Scientist: The surface this binder covers is a mostly helical face of a four helix bundle protein from Pseudoalteromonas, with a short loop at one edge. The binder is an 82-residue minibinder.

The target, possibly one domain of the full protein, is: MTRESNKERVRFLDISRSSLAEARTQIYIGIDINYINKNIGVQWINETIELSKMLTALKEKIKADS

The starting design is: SFLRKLASILERAAKSPDSPEAVREAIKEAVDLVDSDDDDDDEIVKMIKRLLKLLEGQDIDEPLVVLVAKLVTAILPILKAQ

Folding the sequences together gives this model.
Amino acid sequence: MTRESNKERVRFLDISRSSLAEARTQIYIGIDINYINKNIGVQWINETIELSKMLTALKEKIKADS
Amino acid sequence: SFLRKLASILERAAKSPDSPEAVREAIKEAVDLVDSDDDDDDEIVKMIKRLLKLLEGQDIDEPLVVLVAKLVTAILPILKAQ
Repeated sequence: MTRESNKERVRFLDISRSSLAEARTQIYIGIDINYINKNIGVQWINETIELSKMLTALKEKIKADS
Repeated sequence: SFLRKLASILERAAKSPDSPEAVREAIKEAVDLVDSDDDDDDEIVKMIKRLLKLLEGQDIDEPLVVLVAKLVTAILPILKAQ
């Protein structure tokens, strides 16, 4: 894995983290306006939070291995 | 490969964010692929499998289809980073 390839991987992970944050905001709104069941929406929110943490850890690992 | 096939399926849903039928079909196909006998499960892949199964359990209709497409779009770069 080249240094340029790792920069591309980090870029992809940053894009995903941004998109997850935006989706999370929309889930909160959907719960508020009763489009999404609250229990289901909270479950989705928790999963996006955990995924975001794992993406941050992977990004740091890739940068440390570069 | 599994990750490449999964990305291809999810890419189709991401490109049709206004079609509940297209999004439902892609999620079902993705879950069927995930249920295939593949044991190469790191922690991030396990999380993606769990999220996809949560999405499959939902009745994806007009209010939800855009959100689900956004979640799918958020997942795609993760697969490309693997």

Colleague: The binder lays helices 3 and 4 across that face. They cover hydrophobic target residues such as Phe12, Trp44 and Met54, and form salt bridges with the target's Glu22 and Glu47. Every structure and binding outcome here is computed rather than measured.

Scientist: Is the design with binder Leu51 to Tyr and Ala74 to Tyr a stronger binder than the starting one?

Colleague: No, it is predicted to be weaker, so the start remains the running best. Binder Leu51 only grazes target Glu47, while Ala74 lies against target Ser19 and Leu20 and makes a backbone hydrogen bond to Ser16. The variant has no reliable pose. A tyrosine may be too large for the alanine's place, but either replacement could be responsible.

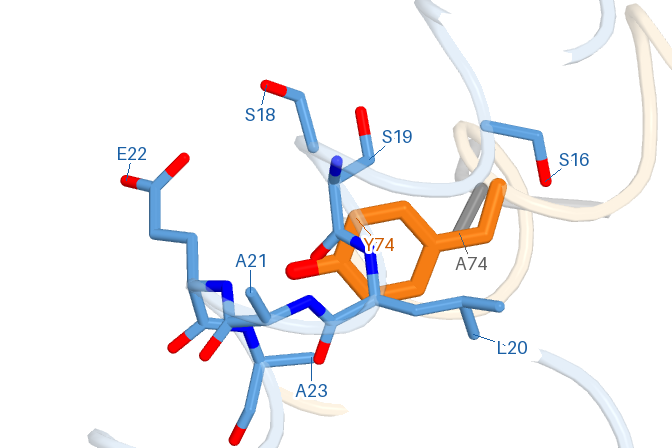
Ala74 to Tyr, laid onto the earlier design's pose, with the old side chain gray, the new one orange and target residues including Ser16, Ser19 and Leu20 blue. Each close-up shows one of several predicted models, with close polar atoms joined by dashes; some don't hold up in repeat predictions, and the text doesn't count them.

Scientist: True or false: Leu51 to Phe, Pro63 to Gln and Val66 to Thr change binding very little.

Colleague: False; predicted binding improves, and all three carry forward. Binder Phe51 rests against target Trp44, Glu47 and Thr48, where leucine hardly reached the surface. Gln63 touches target Tyr35 less than proline did, and position 66 has no steady contact either way. The ring filling a gap is the likeliest explanation, though it isn't tested alone.

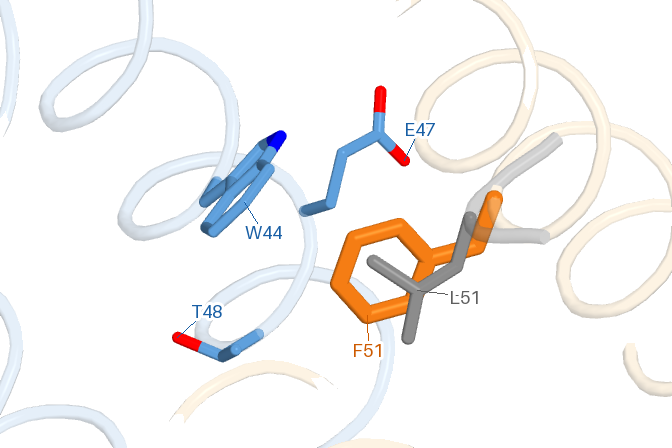
Leu51 to Phe, with target Trp44, Glu47 and Thr48.

Scientist: Do Glu43 to Asp, Leu55 to Tyr and Pro77 to Ile in the binder leave binding intact?

Colleague: No, they severely impair modelled binding. In the running best, Glu43 skims target Met54, binder Leu55 meets target Trp44, and Pro77 nestles against target Phe12, Ile15 and Ser16. Larger side chains could disturb the latter two sites, but the variant cannot be placed confidently enough to tell.

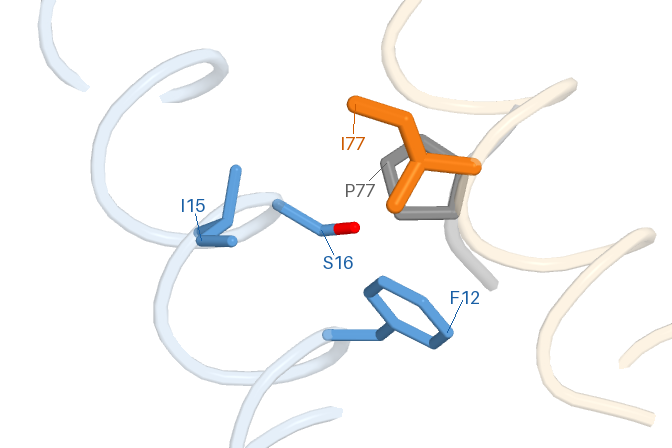
Pro77 to Ile, with target Phe12, Ile15 and Ser16.

Scientist: Say whether Leu54 to Tyr hurts or helps binding.

Colleague: It hurts, and the predicted loss is large. Binder Leu54 lies against target Gln43 and Trp44, and with tyrosine no dependable complex emerges. As the only replacement, it accounts for the loss. My inference is that a long, rigid ring with a hydroxyl fits poorly where the leucine sits.

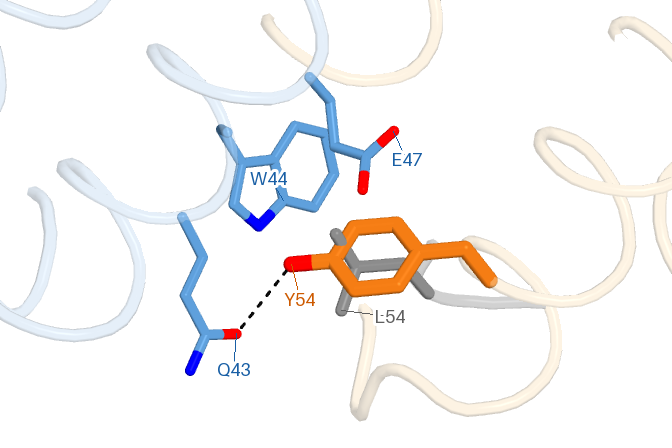
Leu54 to Tyr, with target Gln43, Trp44 and Glu47.

Scientist: Would a design with binder Arg50 to Thr, Leu55 to Met and Leu71 to Gln bind less well than the running best?

Colleague: Yes, far less well in the prediction. Arg50 forms a salt bridge with target Glu47, both leucines touch target Trp44, and Leu71 also meets target Ala23. The new contacts are uncertain, but threonine cannot supply the charge, and glutamine brings a polar amide to a hydrophobic patch. Either could be costly.

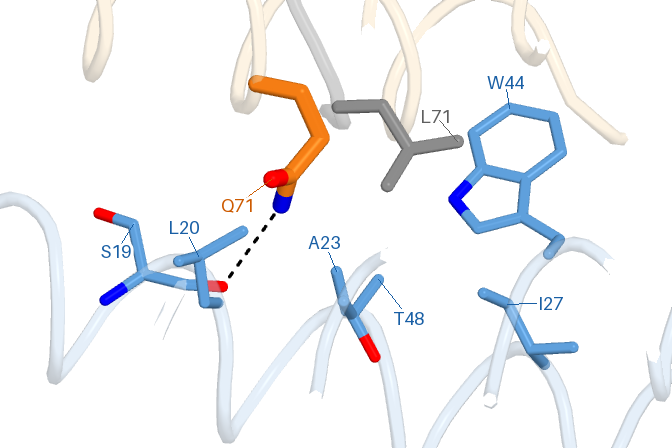
Leu71 to Gln, with target residues including Ala23, Ile27 and Trp44.

Scientist: Suppose I say Leu64 to Ser would impair recognition of the target. True?

Colleague: Not true; recognition is predicted to improve, and Ser64 joins the running best. The leucine leaned on target Ile36 and Trp44, whereas serine only brushes Tyr35 and Ile36. Binder Gln63 now settles on target Tyr35, and Leu67 on target Gln26. Binder Leu54 trades its packing on Trp44 for a backbone hydrogen bond, while Met47 loses contact with target Glu47. A smaller residue may let its neighbours seat better.

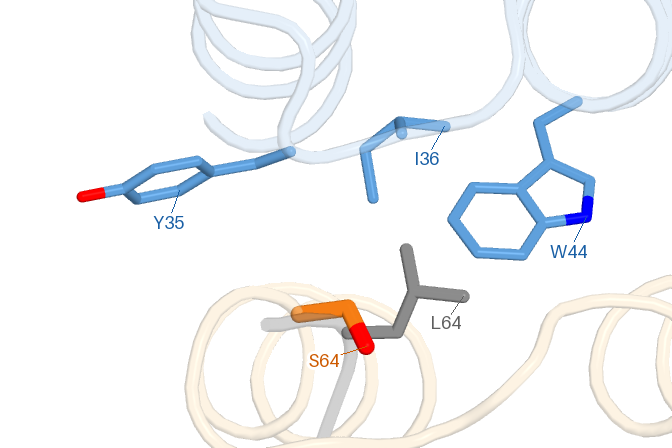
Leu64 to Ser, with target Tyr35, Ile36 and Trp44.

Scientist: Is the design with Ser64 to Met and Ile75 to Met a stronger binder than the running best?

Colleague: No, it is computed to be much weaker. Ser64 only lightly touches the target's loop, as Ile75 does target Ser16, Leu20 and Leu51. Light contact need not mean spare room, and long methionines may crowd these sites. There is no trustworthy pose to confirm that.

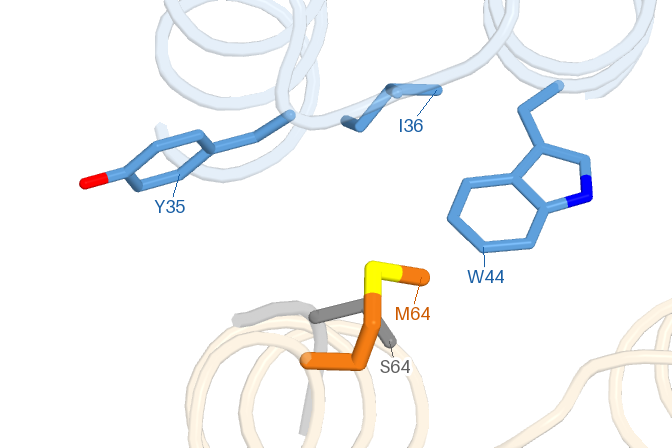
Ser64 to Met, with target Tyr35, Ile36 and Trp44.

Scientist: True or false: Phe2 to Lys, Leu54 to Gln and Ala69 to Gly make little difference to binding.

Colleague: False; predicted binding deteriorates sharply. Gln54 keeps contact with target Glu47 and adds a hydrogen bond to it, but lacks leucine's packing on target Gln43 and backbone bond to Trp44. Binder positions 2 and 69 make no steady target contact before or after. Losing an aromatic group and putting glycine in a helix might loosen the binder's fold, so the blame may be shared.

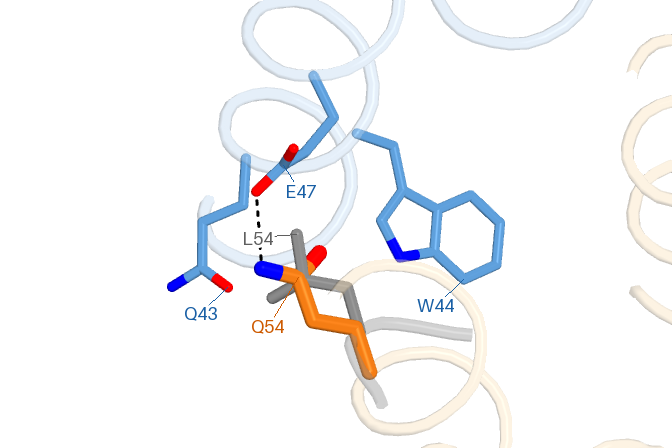
Leu54 to Gln, with target Gln43, Trp44 and Glu47.

Scientist: Does Ile60 to Gln leave binding intact?

Colleague: No, it is expected to impair binding greatly. Neither side chain at this binder loop position steadily touches the target, and binder Leu54 even regains packing on target Trp44. The contacts don't explain the loss. Perhaps isoleucine helps hold the loop between helices 3 and 4 in shape.

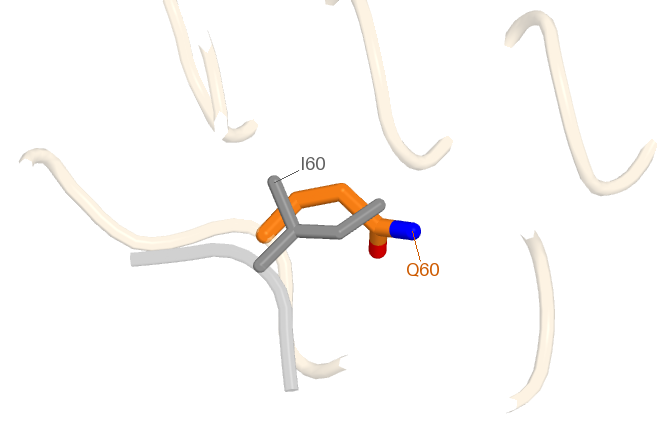
Ile60 to Gln, with no target residue close enough to be drawn.

Scientist: Do Val68 to Leu and Lys80 to Pro hurt or help?

Colleague: They hurt predicted binding badly, leaving no credible pose. In the running best, Val68 just reaches target Trp44, and Lys80 lies on target Phe12. Proline lacks both lysine's reach and a backbone hydrogen bond donor, so it could distort the end of helix 4. The larger leucine may contribute too.

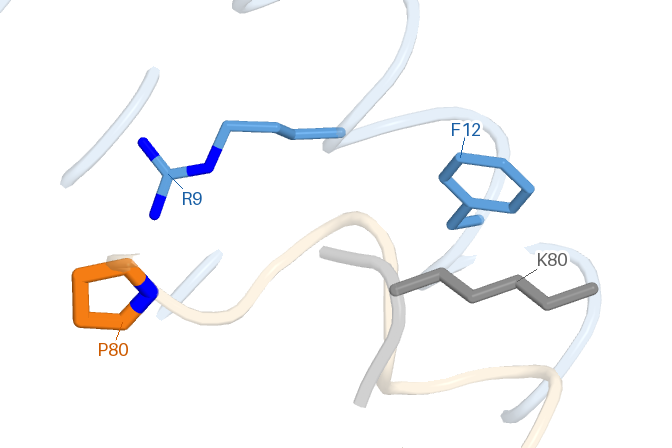
Lys80 to Pro, laid onto the earlier design's pose, with target Arg9 and Phe12.

Scientist: Would the binder hold the target less well with Leu55 to Ile and Val72 to Ala?

Colleague: No, it is predicted to bind better, and both replacements are kept. Binder Ile55 touches target Trp44 as leucine did, and position 72 still has no steady target contact. Binder Phe51 picks up packing on Trp44 again, while Leu71 loses target Ala23 and Ile27. That suggests a better fit around the tryptophan, without showing which replacement matters.

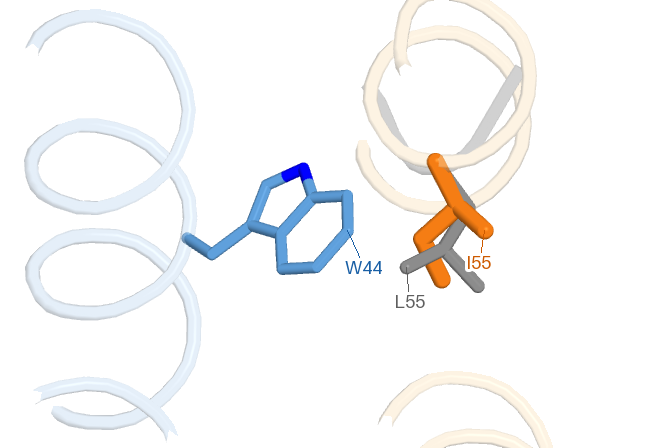
Binder Leu55 to Ile, with target Trp44.

Scientist: Here is a statement: Ile44 to Leu with Ser64 to Met would impair recognition. True?

Colleague: True, modelled recognition is impaired. Binder residue 44 keeps target Met54 but exchanges target Leu58 for Leu55. Met64 presses on target Ile36 and Trp44, where serine only grazed Ile36. These are the contacts the earlier Leu64 made, which fits the idea that bulk there is unhelpful, though the shift at 44 may also count.

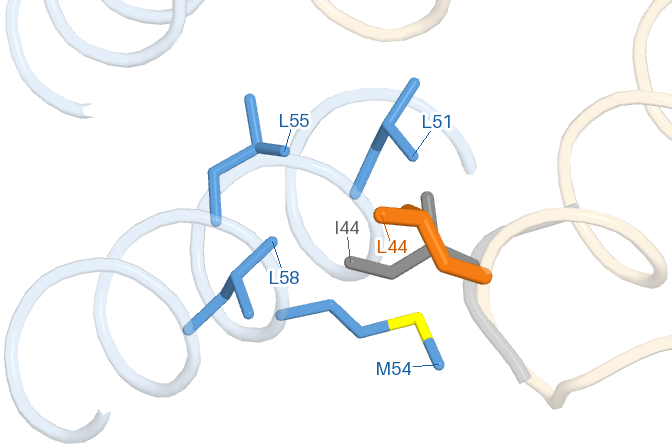
Ile44 to Leu, with target Leu51, Met54, Leu55 and Leu58.

Scientist: Is the design with Arg50 to Lys, Ala74 to Tyr and Ile78 to Leu stronger than the running best?

Colleague: No, its predicted binding is far weaker, and its placement is unresolved. Lysine keeps the charge but may not reproduce arginine's bridge to target Glu47. Leucine reshapes a side chain that fits against target Ser16, Leu51 and Leu55. Tyr74 again appears in a losing design, suggesting crowding at target Ser19 and Leu20 without proving it.

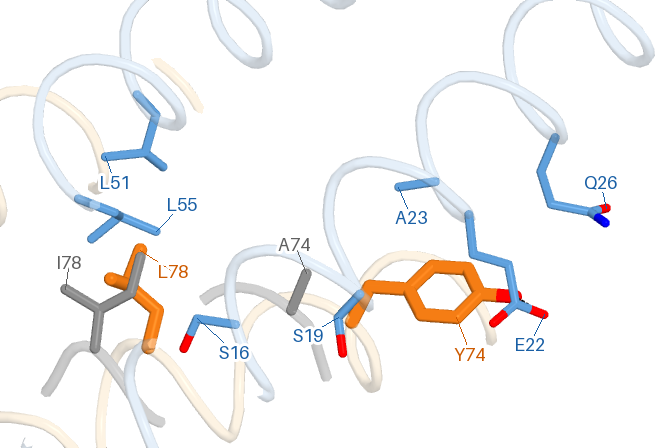
Ala74 to Tyr and Ile78 to Leu, with target residues including Ser16, Ser19, Leu51 and Leu55.

Scientist: True or false: Arg50 to Lys, Ser64 to Ile and Ala81 to Gly hardly change binding.

Colleague: False; computed binding falls steeply, with no convincing complex. Ala81 rests on target Arg9 and Leu13, with a backbone hydrogen bond to Arg9. Glycine removes its methyl group and may fray the helix. Altering the partner of target Glu47 and adding bulk beside target Ile36 are also plausible causes.

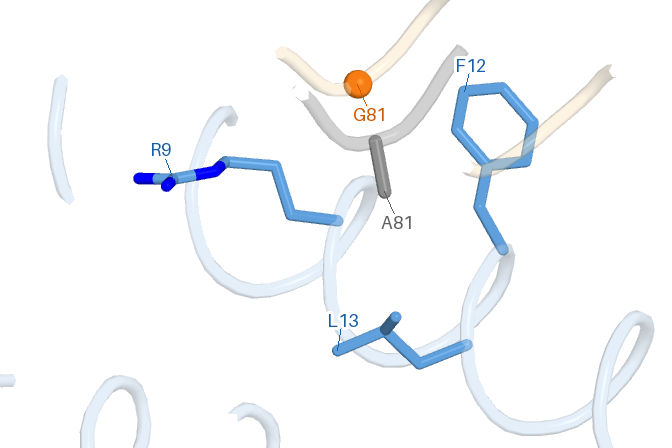
Ala81 to Gly, with target Arg9, Phe12 and Leu13.

Scientist: Is binding left intact by Ile55 to Phe and Lys80 to Trp?

Colleague: No, it is heavily impaired in the prediction. Binder Phe55 still meets target Trp44, and Trp80 still meets target Phe12. Binder Leu71 and Ile78 even gain contacts, but Phe51 loses its packing on Trp44. A second ring may displace Phe51, although the effect of Trp80 cannot be separated out.

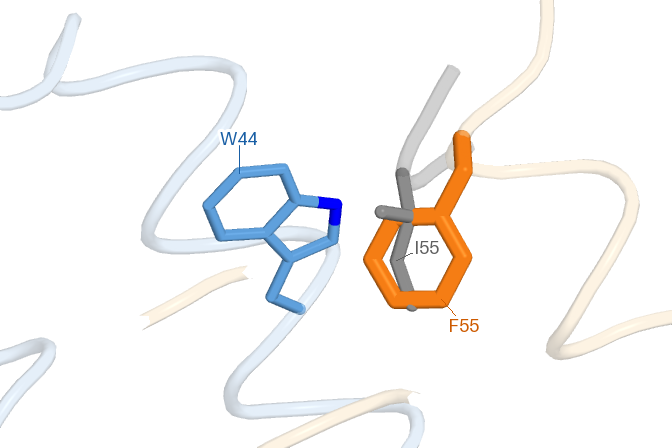
Ile55 to Phe, with target Trp44.

Scientist: Say whether Met47 to Arg and Thr73 to Asp hurt or help.

Colleague: They help predicted binding, and both are kept. Binder Arg47 retains methionine's packing on target Glu50, Leu51 and Met54 and adds a salt bridge to target Glu47. Asp73, like threonine, only skims target Ser19, and binder Lys70 loses target Gln26. Arginine's hydrocarbon stem and charged tip seem suited to this partly hydrophobic, partly acidic patch, though it isn't tested alone.

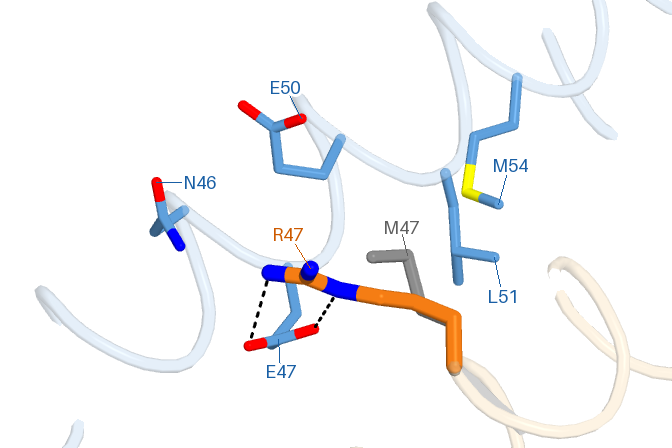
Met47 to Arg, with target Asn46, Glu47, Glu50, Leu51 and Met54.

Scientist: Which design is best overall?

Colleague: That one, with a confidently modelled interface and far better predicted binding than the start. It carries Arg47, Phe51, Ile55, Gln63, Ser64, Thr66, Ala72 and Asp73.

Its sequence is: SFLRKLASILERAAKSPDSPEAVREAIKEAVDLVDSDDDDDDEIVKRIKRFLKLIEGQDIDEQSVTLVAKLADAILPILKAQ

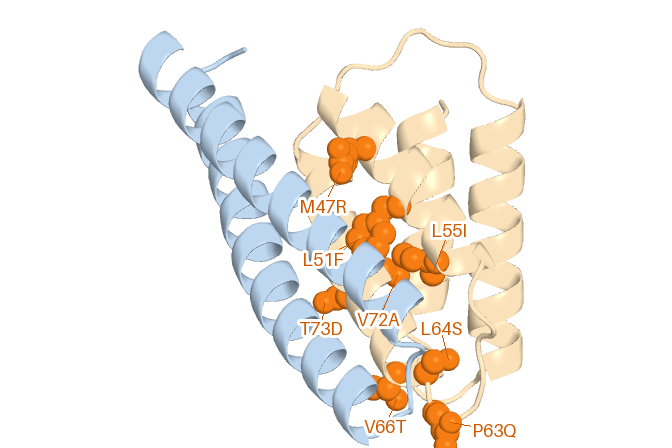
The whole final complex, with the target pale blue, the binder pale orange and side chains that differ from the start as orange spheres.

Scientist: What does this target want from a binder?

Colleague: The predictions favor a fitted hydrophobic cluster around target Trp44, made of binder Phe51, Ile55, Leu67, Val68 and Leu71, with Leu54 alongside. They favor positive charges facing the glutamates: binder Arg47 and Arg50 at target Glu47, and binder Lys70 at target Glu22. Binder Ile44 and Ile78 supply branched hydrophobic side chains for the target's Met54 and nearby leucines. Compact binder residues Ala74, Pro77 and Ala81 follow the target helix from Arg9 to Leu20, with both alanines making backbone hydrogen bonds.

Single replacements in the binder favor serine over leucine at 64, and argue against tyrosine at 54 or glutamine in place of Ile60. Less certainly, because the replacements come in groups, the predictions favor avoiding aromatic rings at 55 and 74, a polar residue at 71, and proline at 80 or glycine at 81.